The target is a Sel1 repeat family protein from Prevotellaceae.

Target sequence: MKNLWRTFFGFSDNGADETFAQALERAKHLLEINNYEDACRVLKYAEKYGNAEGMYQYGWCCWRGTGVVEDAVKAVRLWQKAASMGYQPAIRRCESIKDFIASIQ

Starting minibinder: NLASIYPDPEYAHLAFVSAFAEGGGELSDEFLKEMENTGNDDIRKLVEEILKASPEEREKKKKRLRRLAPQYKEIVKIYNQ

Predicted starting complex, target first:
Amino acid sequence: MKNLWRTFFGFSDNGADETFAQALERAKHLLEINNYEDACRVLKYAEKYGNAEGMYQYGWCCWRGTGVVEDAVKAVRLWQKAASMGYQPAIRRCESIKDFIASIQ
Amino acid sequence: NLASIYPDPEYAHLAFVSAFAEGGGELSDEFLKEMENTGNDDIRKLVEEILKASPEEREKKKKRLRRLAPQYKEIVKIYNQ
């Protein structure tokens, strides 16, 4: 059975199997060249495949509304999940949001 | 105080949206002056972008901010549960 991002993403390569981690590196390059729609077609599977870095990156797409409809709540939930898995950039992001919210109370 | 907490542009945006919502959801000259007086460079840049925007683009920015405000309210609830 082919990987979900590969079939849905529509890219053709040499038919070699691809891990989600490898697909994530392609998605990160797509983000660098502002191809948000194609990047998000991979990134939206990050949670299903348990990839914390992918969830972190997809969280930014949701936060900014790049490649997907802007959804700040979903962004925070993705970052919280990536943080719960030990991903340090997500931990720092969640701590910063927490500190900010405390400062306005 | 907002200026002392987050130099990161993404957190300046969060701070700006939160202040916008507390101020009744208007991009008045008074509100923009208050935001400039925070001393945060990223907030100042946001204010400059709004001041330079055409009336049409300012209205689009206001509508976006009004859409974001309830989402940021929900984020506050998540952290206060």

All structures and changes in binding described here are predictions, and none has been measured.

## Design 1: Q71L

The complex between the target and the Q71L variant is predicted to be weaker than the starting one. Binder Q71, in helix 4, hydrogen-bonds to the backbone of target A72 and rests against target V73. Leucine is similar in size but has no amide, so the missing hydrogen bond is a likely cause. The variant cannot be placed reliably on the target, which leaves its contacts unknown. The starting sequence remains the working design.

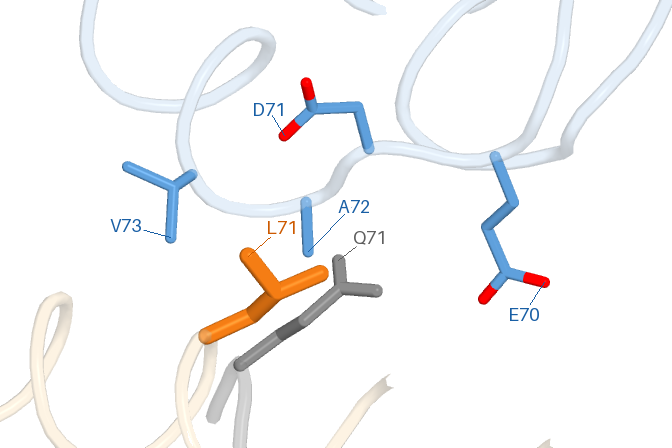
Q71L, with the old side chain in gray, the new one in orange and target E70, D71, A72 and V73 in blue. Throughout, dashed lines are the polar contacts of just the one model drawn; the discussion ignores those that don't recur across predictions.

## Design 2: Q71N

With Q71N, the predicted affinity of the binder for the target falls. Asparagine keeps the amide but is one carbon shorter, which may leave the backbone of target A72 out of reach. This is only an inference, since the bound arrangement is again uncertain. The change is dropped.

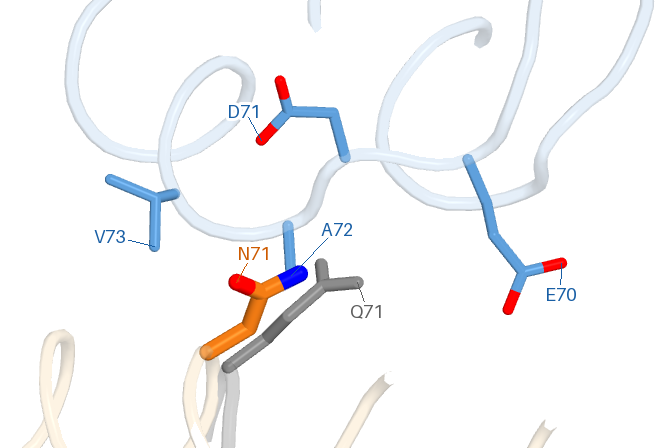
Q71N, shown with target E70, D71, A72 and V73.

## Design 3: Q71V

The Q71V variant is expected to bind far less tightly than the working design, and it too yields no dependable structure of the complex. Valine is short, nonpolar and branched close to the backbone, a shape that helices accommodate poorly. Taken together, the three replacements suggest that this site needs both the length and the polar tip of glutamine. Q71 stays.

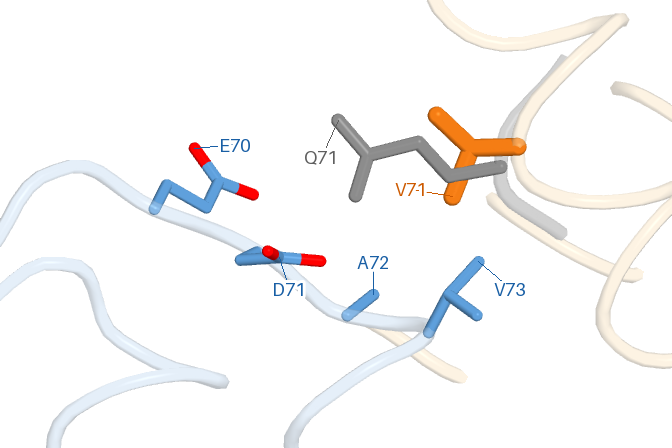
Q71V beside target E70, D71, A72 and V73.

## Design 4: Y6M

The modelled complex with the Y6M variant is about as tight as that with the working design. Binder Y6, in the loop before helix 1, lies against target F100 and hydrogen-bonds to its backbone. Methionine keeps the packing and gives up the bond, which suggests that this hydrogen bond adds little. The change is not carried forward.

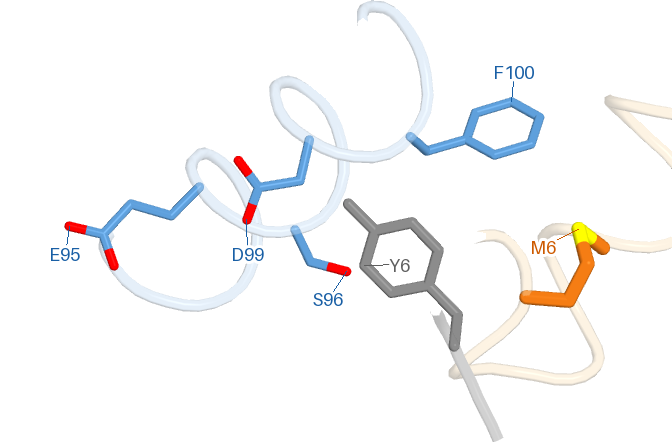
Y6M, shown with target E95, S96, D99 and F100.

## Design 5: E10S+R64K

With E10S+R64K, the computed affinity drops. Binder E10, in helix 1, touches target W60, hydrogen-bonds to target W63 and forms a salt bridge with target R64. The small, neutral serine is left with only a packing contact to W63. In helix 4, lysine preserves the salt bridge that the binder's own R64 makes to target E70. The contacts point to E10S as the costlier change, although neither is tested alone. Both are dropped.

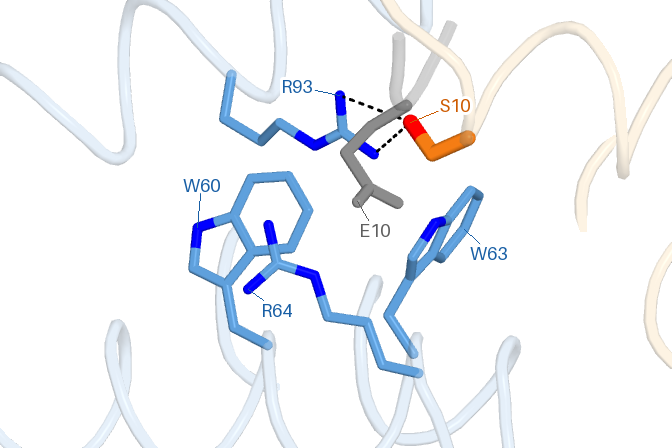
E10S among target W60, W63, R64 and R93.

## Design 6: S18F

The S18F variant is predicted to bind more tightly than the working design. Binder S18, in helix 1, only grazes target F100 and I104, whereas phenylalanine reaches far enough to pack against I104. The gain probably comes from covering a hydrophobic patch that serine leaves exposed. Elsewhere, binder R64 adds packing against target E70, and binder Y11 loses its packing against target R93. S18F enters the working design.

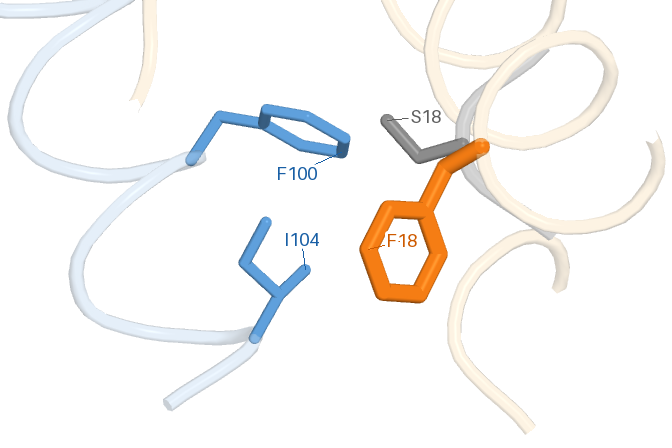
S18F beside target F100 and I104.

## Design 7: Y11L

The Y11L variant forms a tighter predicted complex than the working design. Binder Y11, in helix 1, hydrogen-bonds to target R93 and S96 and sits against S96 and F100. Leucine gives up the hydrogen bonds, keeps the packing and also reaches target I97, while binder I5 gains contact with target F100. A compact hydrophobic side chain seems to fit this stretch better, perhaps because water can readily replace the tyrosine hydroxyl as a partner for the target. Y11L is kept alongside S18F.

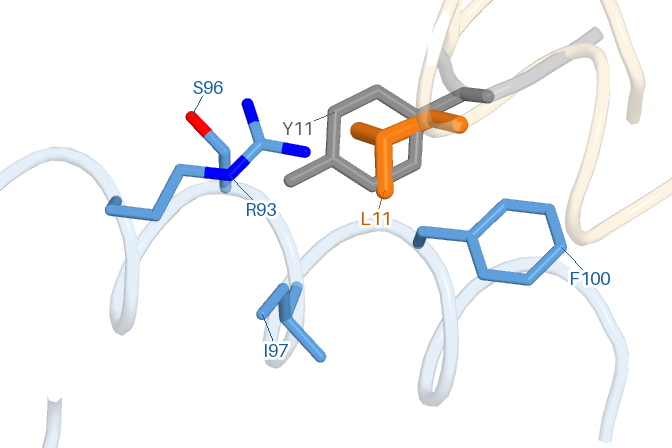
Y11L, shown with target R93, S96, I97 and F100.

## Design 8: I5Y

With I5Y, the predicted affinity stays about where it was. Binder I5, in the opening loop, leans on target F100, while the tyrosine merely brushes target S96. Binder E10 picks up contact with target R93, and binder L14 loses contact with target W63. These shifts may offset one another, or the loop may simply contribute little. The working design retains I5.

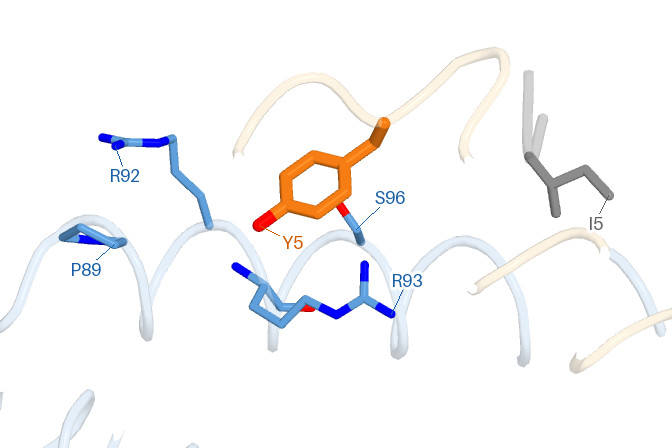
I5Y with target P89, R92, R93 and S96, the old binder overlaid on the new pose.

## Design 9: H13K+P70E

The H13K+P70E variant is computed to bind more tightly than the working design. Binder H13, in helix 1, has no lasting contact with the target, but the longer, positively charged lysine forms a salt bridge with target E70. Binder position 70 makes no steady contact as either proline or glutamate. Removing a proline could still steady helix 4, and the neighbouring Q71 does gain packing against target A72. Either change could be responsible, and both are carried forward.

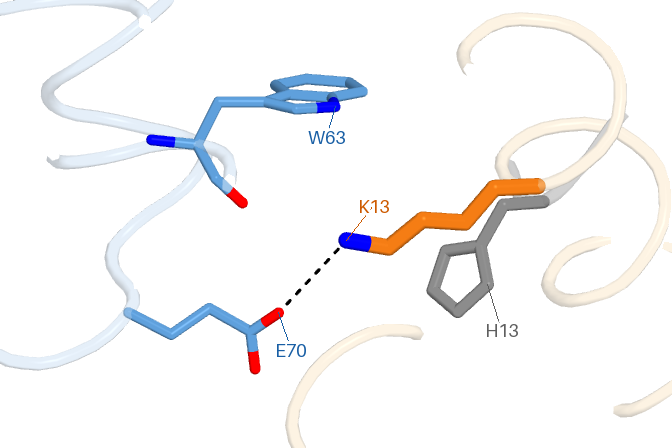
H13K beside target W63 and E70.

## Design 10: N1S+A53M

The complex with the N1S+A53M variant is predicted to be about as tight as that with the working design. Both positions lie in binder loops, and neither engages the target consistently before or after the change, which fits the neutral result. Neither change is kept.

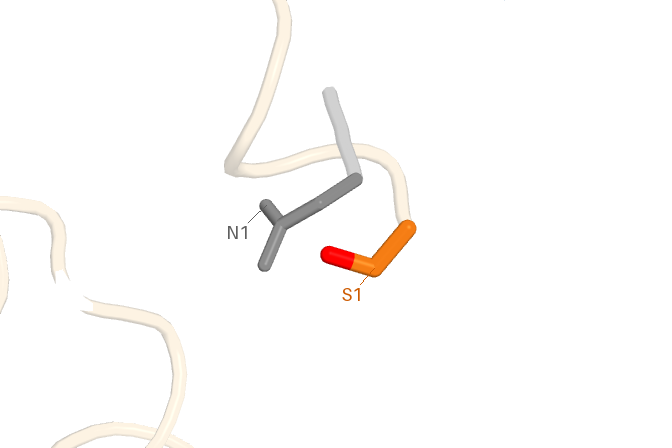
N1S, with no target residue close enough to be drawn.

## Design 11: A3E

With A3E, the modelled affinity is essentially unchanged. Binder A3 sits in the opening loop without a stable partner on the target, and glutamate finds none either, so the added charge appears to go unused. A3 stays.

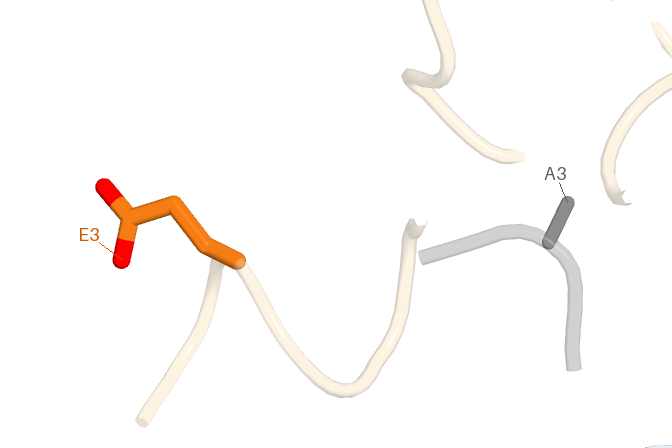
A3E, with the old binder overlaid on the new pose and no target residue near enough to show.

## Design 12: L68M+Y79F

The L68M+Y79F variant is expected to bind less tightly than the working design. Both changes are in helix 4. Binder L68 presses against target E70, which the more flexible methionine hardly reaches. Binder Y79 lies against target I97, K98 and I101 and hydrogen-bonds to the backbone of target C94. Phenylalanine loses that bond but keeps the packing and extends it to target V76 and C94.

Elsewhere, binder Q71 gains a hydrogen bond to target D71, and binder Y72 loses contact with target W63. The looser fit at position 68, the missing hydroxyl or both could explain the decline. The pair is dropped.

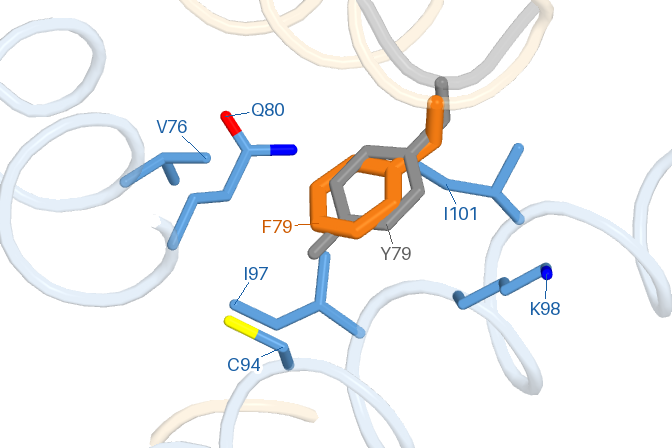
Y79F among target V76, Q80, C94, I97, K98 and I101.

## Design 13: R64A

The R64A variant forms a weaker predicted complex than the working design. Alanine removes the salt bridge from binder R64, in helix 4, to target E70 and makes no steady contact in its place. Binder E10 gains a salt bridge to target R64, and binder R67 a hydrogen bond to the backbone of target E70, but these apparently fail to compensate. A positive charge here seems to matter even with binder K13 serving the same glutamate. The arginine stays.

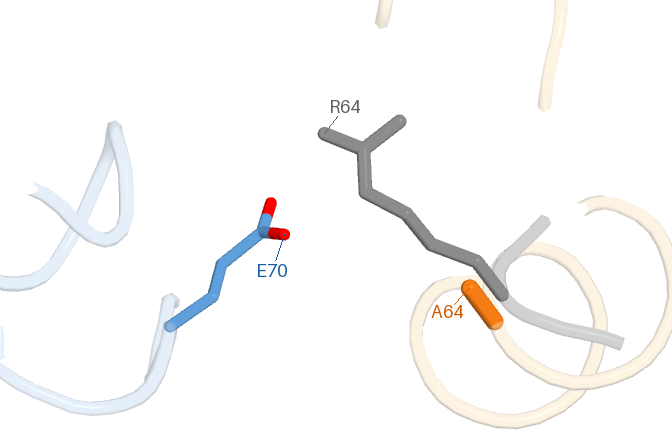
R64A beside target E70.

## Design 14: N1S

With N1S alone, the computed affinity holds roughly level. The binder's first residue has no persistent target contact as asparagine or as serine, in agreement with the earlier paired change. The working design is left as it is.

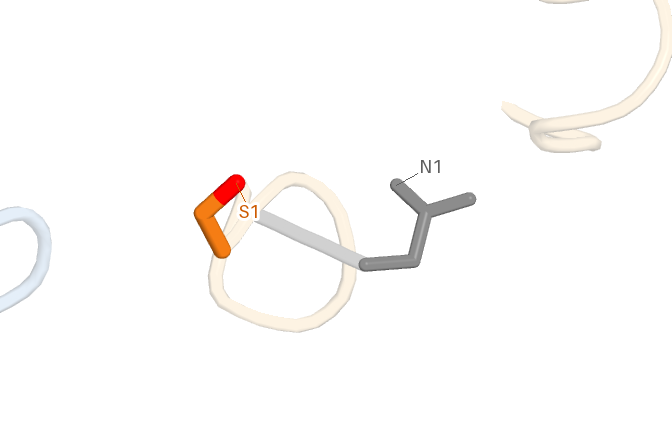
N1S, with the old binder laid onto the new pose and no target residue within drawing distance.

## Design 15: E10D

The E10D variant is predicted to bind about as tightly as the working design. At this stage, binder E10 touches target W60 and hydrogen-bonds to target W63. Aspartate keeps both interactions, adding packing against W63 and a salt bridge to target R64, while binder R67 gains a hydrogen bond to the backbone of target E70. The contacts do not explain why these additions bring no gain, but the site seems to accept a carboxylate of either length. E10 is retained.

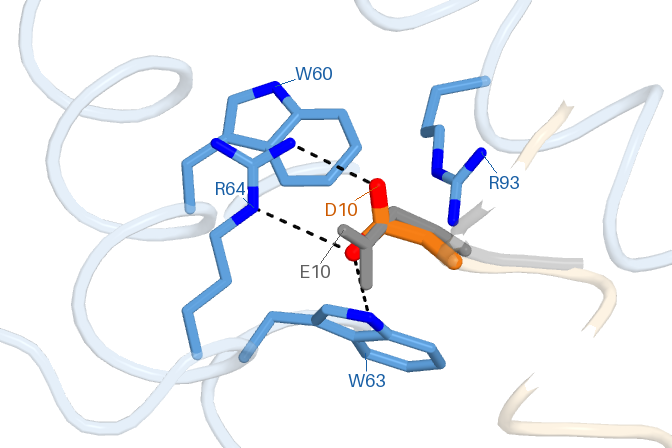
E10D among target W60, W63, R64 and R93.

## Design 16: I75L+Y79F

The modelled complex with the I75L+Y79F variant is about as tight as that with the working design. In helix 4, leucine keeps the contacts of binder I75 with target A72, V73 and V76 and adds target W63. Phenylalanine again loses the backbone bond to target C94, while keeping the ring's packing and reaching target V76. Binder Q71 loses packing against target A72, as does binder Y72 against target W63.

The Y79 hydroxyl therefore looks dispensable in this setting. That casts some suspicion on L68M in design 12, although I75L could be masking a cost of Y79F here. Neither change is kept.

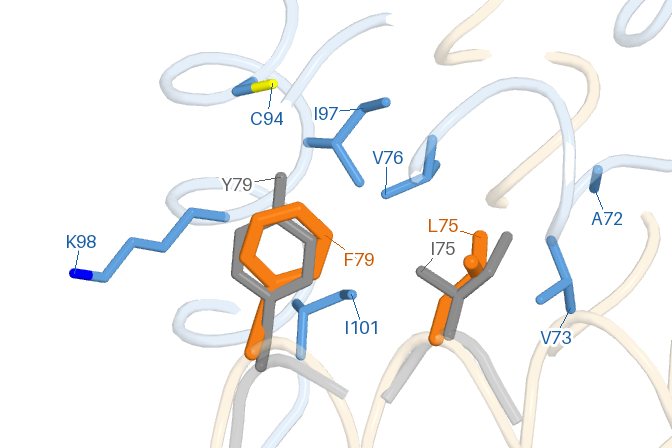
I75L+Y79F, shown with target A72, V73, V76, C94, I97, K98 and I101.

## The final design

The best design overall is design 9, which carries Y11L+H13K+S18F+P70E. It is predicted to bind far more tightly than the starting minibinder, and its interface is modelled with confidence.

Final sequence: NLASIYPDPELAKLAFVFAFAEGGGELSDEFLKEMENTGNDDIRKLVEEILKASPEEREKKKKRLRRLAEQYKEIVKIYNQ

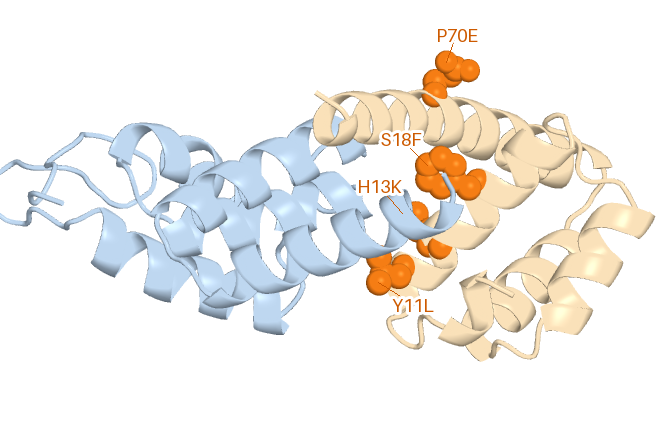
The whole final complex, with the target in pale blue, the binder in pale orange and the side chains that differ from the start as orange spheres.

## What the predictions favor

Binder helices 1 and 4 carry the interface. On helix 1, the predictions favor hydrophobic side chains facing the target surface from S96 to I104: leucine at position 11 and phenylalanine at 18, with L14 and A15 helping to cover target F100. Binder position 10 accepts either acidic residue next to target W60, W63 and R64.

Around target E70, the predictions favor positive charge. The evidence is direct for binder R64, whereas K13 shares its gain with the replacement of binder P70. Binder L68 packs against the same target glutamate.

Further along helix 4, glutamine is favored at position 71, where it reaches the backbone of target A72. Position 75 suits a branched hydrophobic residue against target A72, V73 and V76, and position 79 places an aromatic ring against target I97, K98 and I101.

The predictions argue against shorter or nonpolar replacements for binder Q71, against removing the charged side chain of binder R64, and against the pairs E10S+R64K and L68M+Y79F. The changes tried at binder loop positions 1, 3, 5, 6 and 53 leave predicted binding about level, so the two contacting helices are the more promising places to work.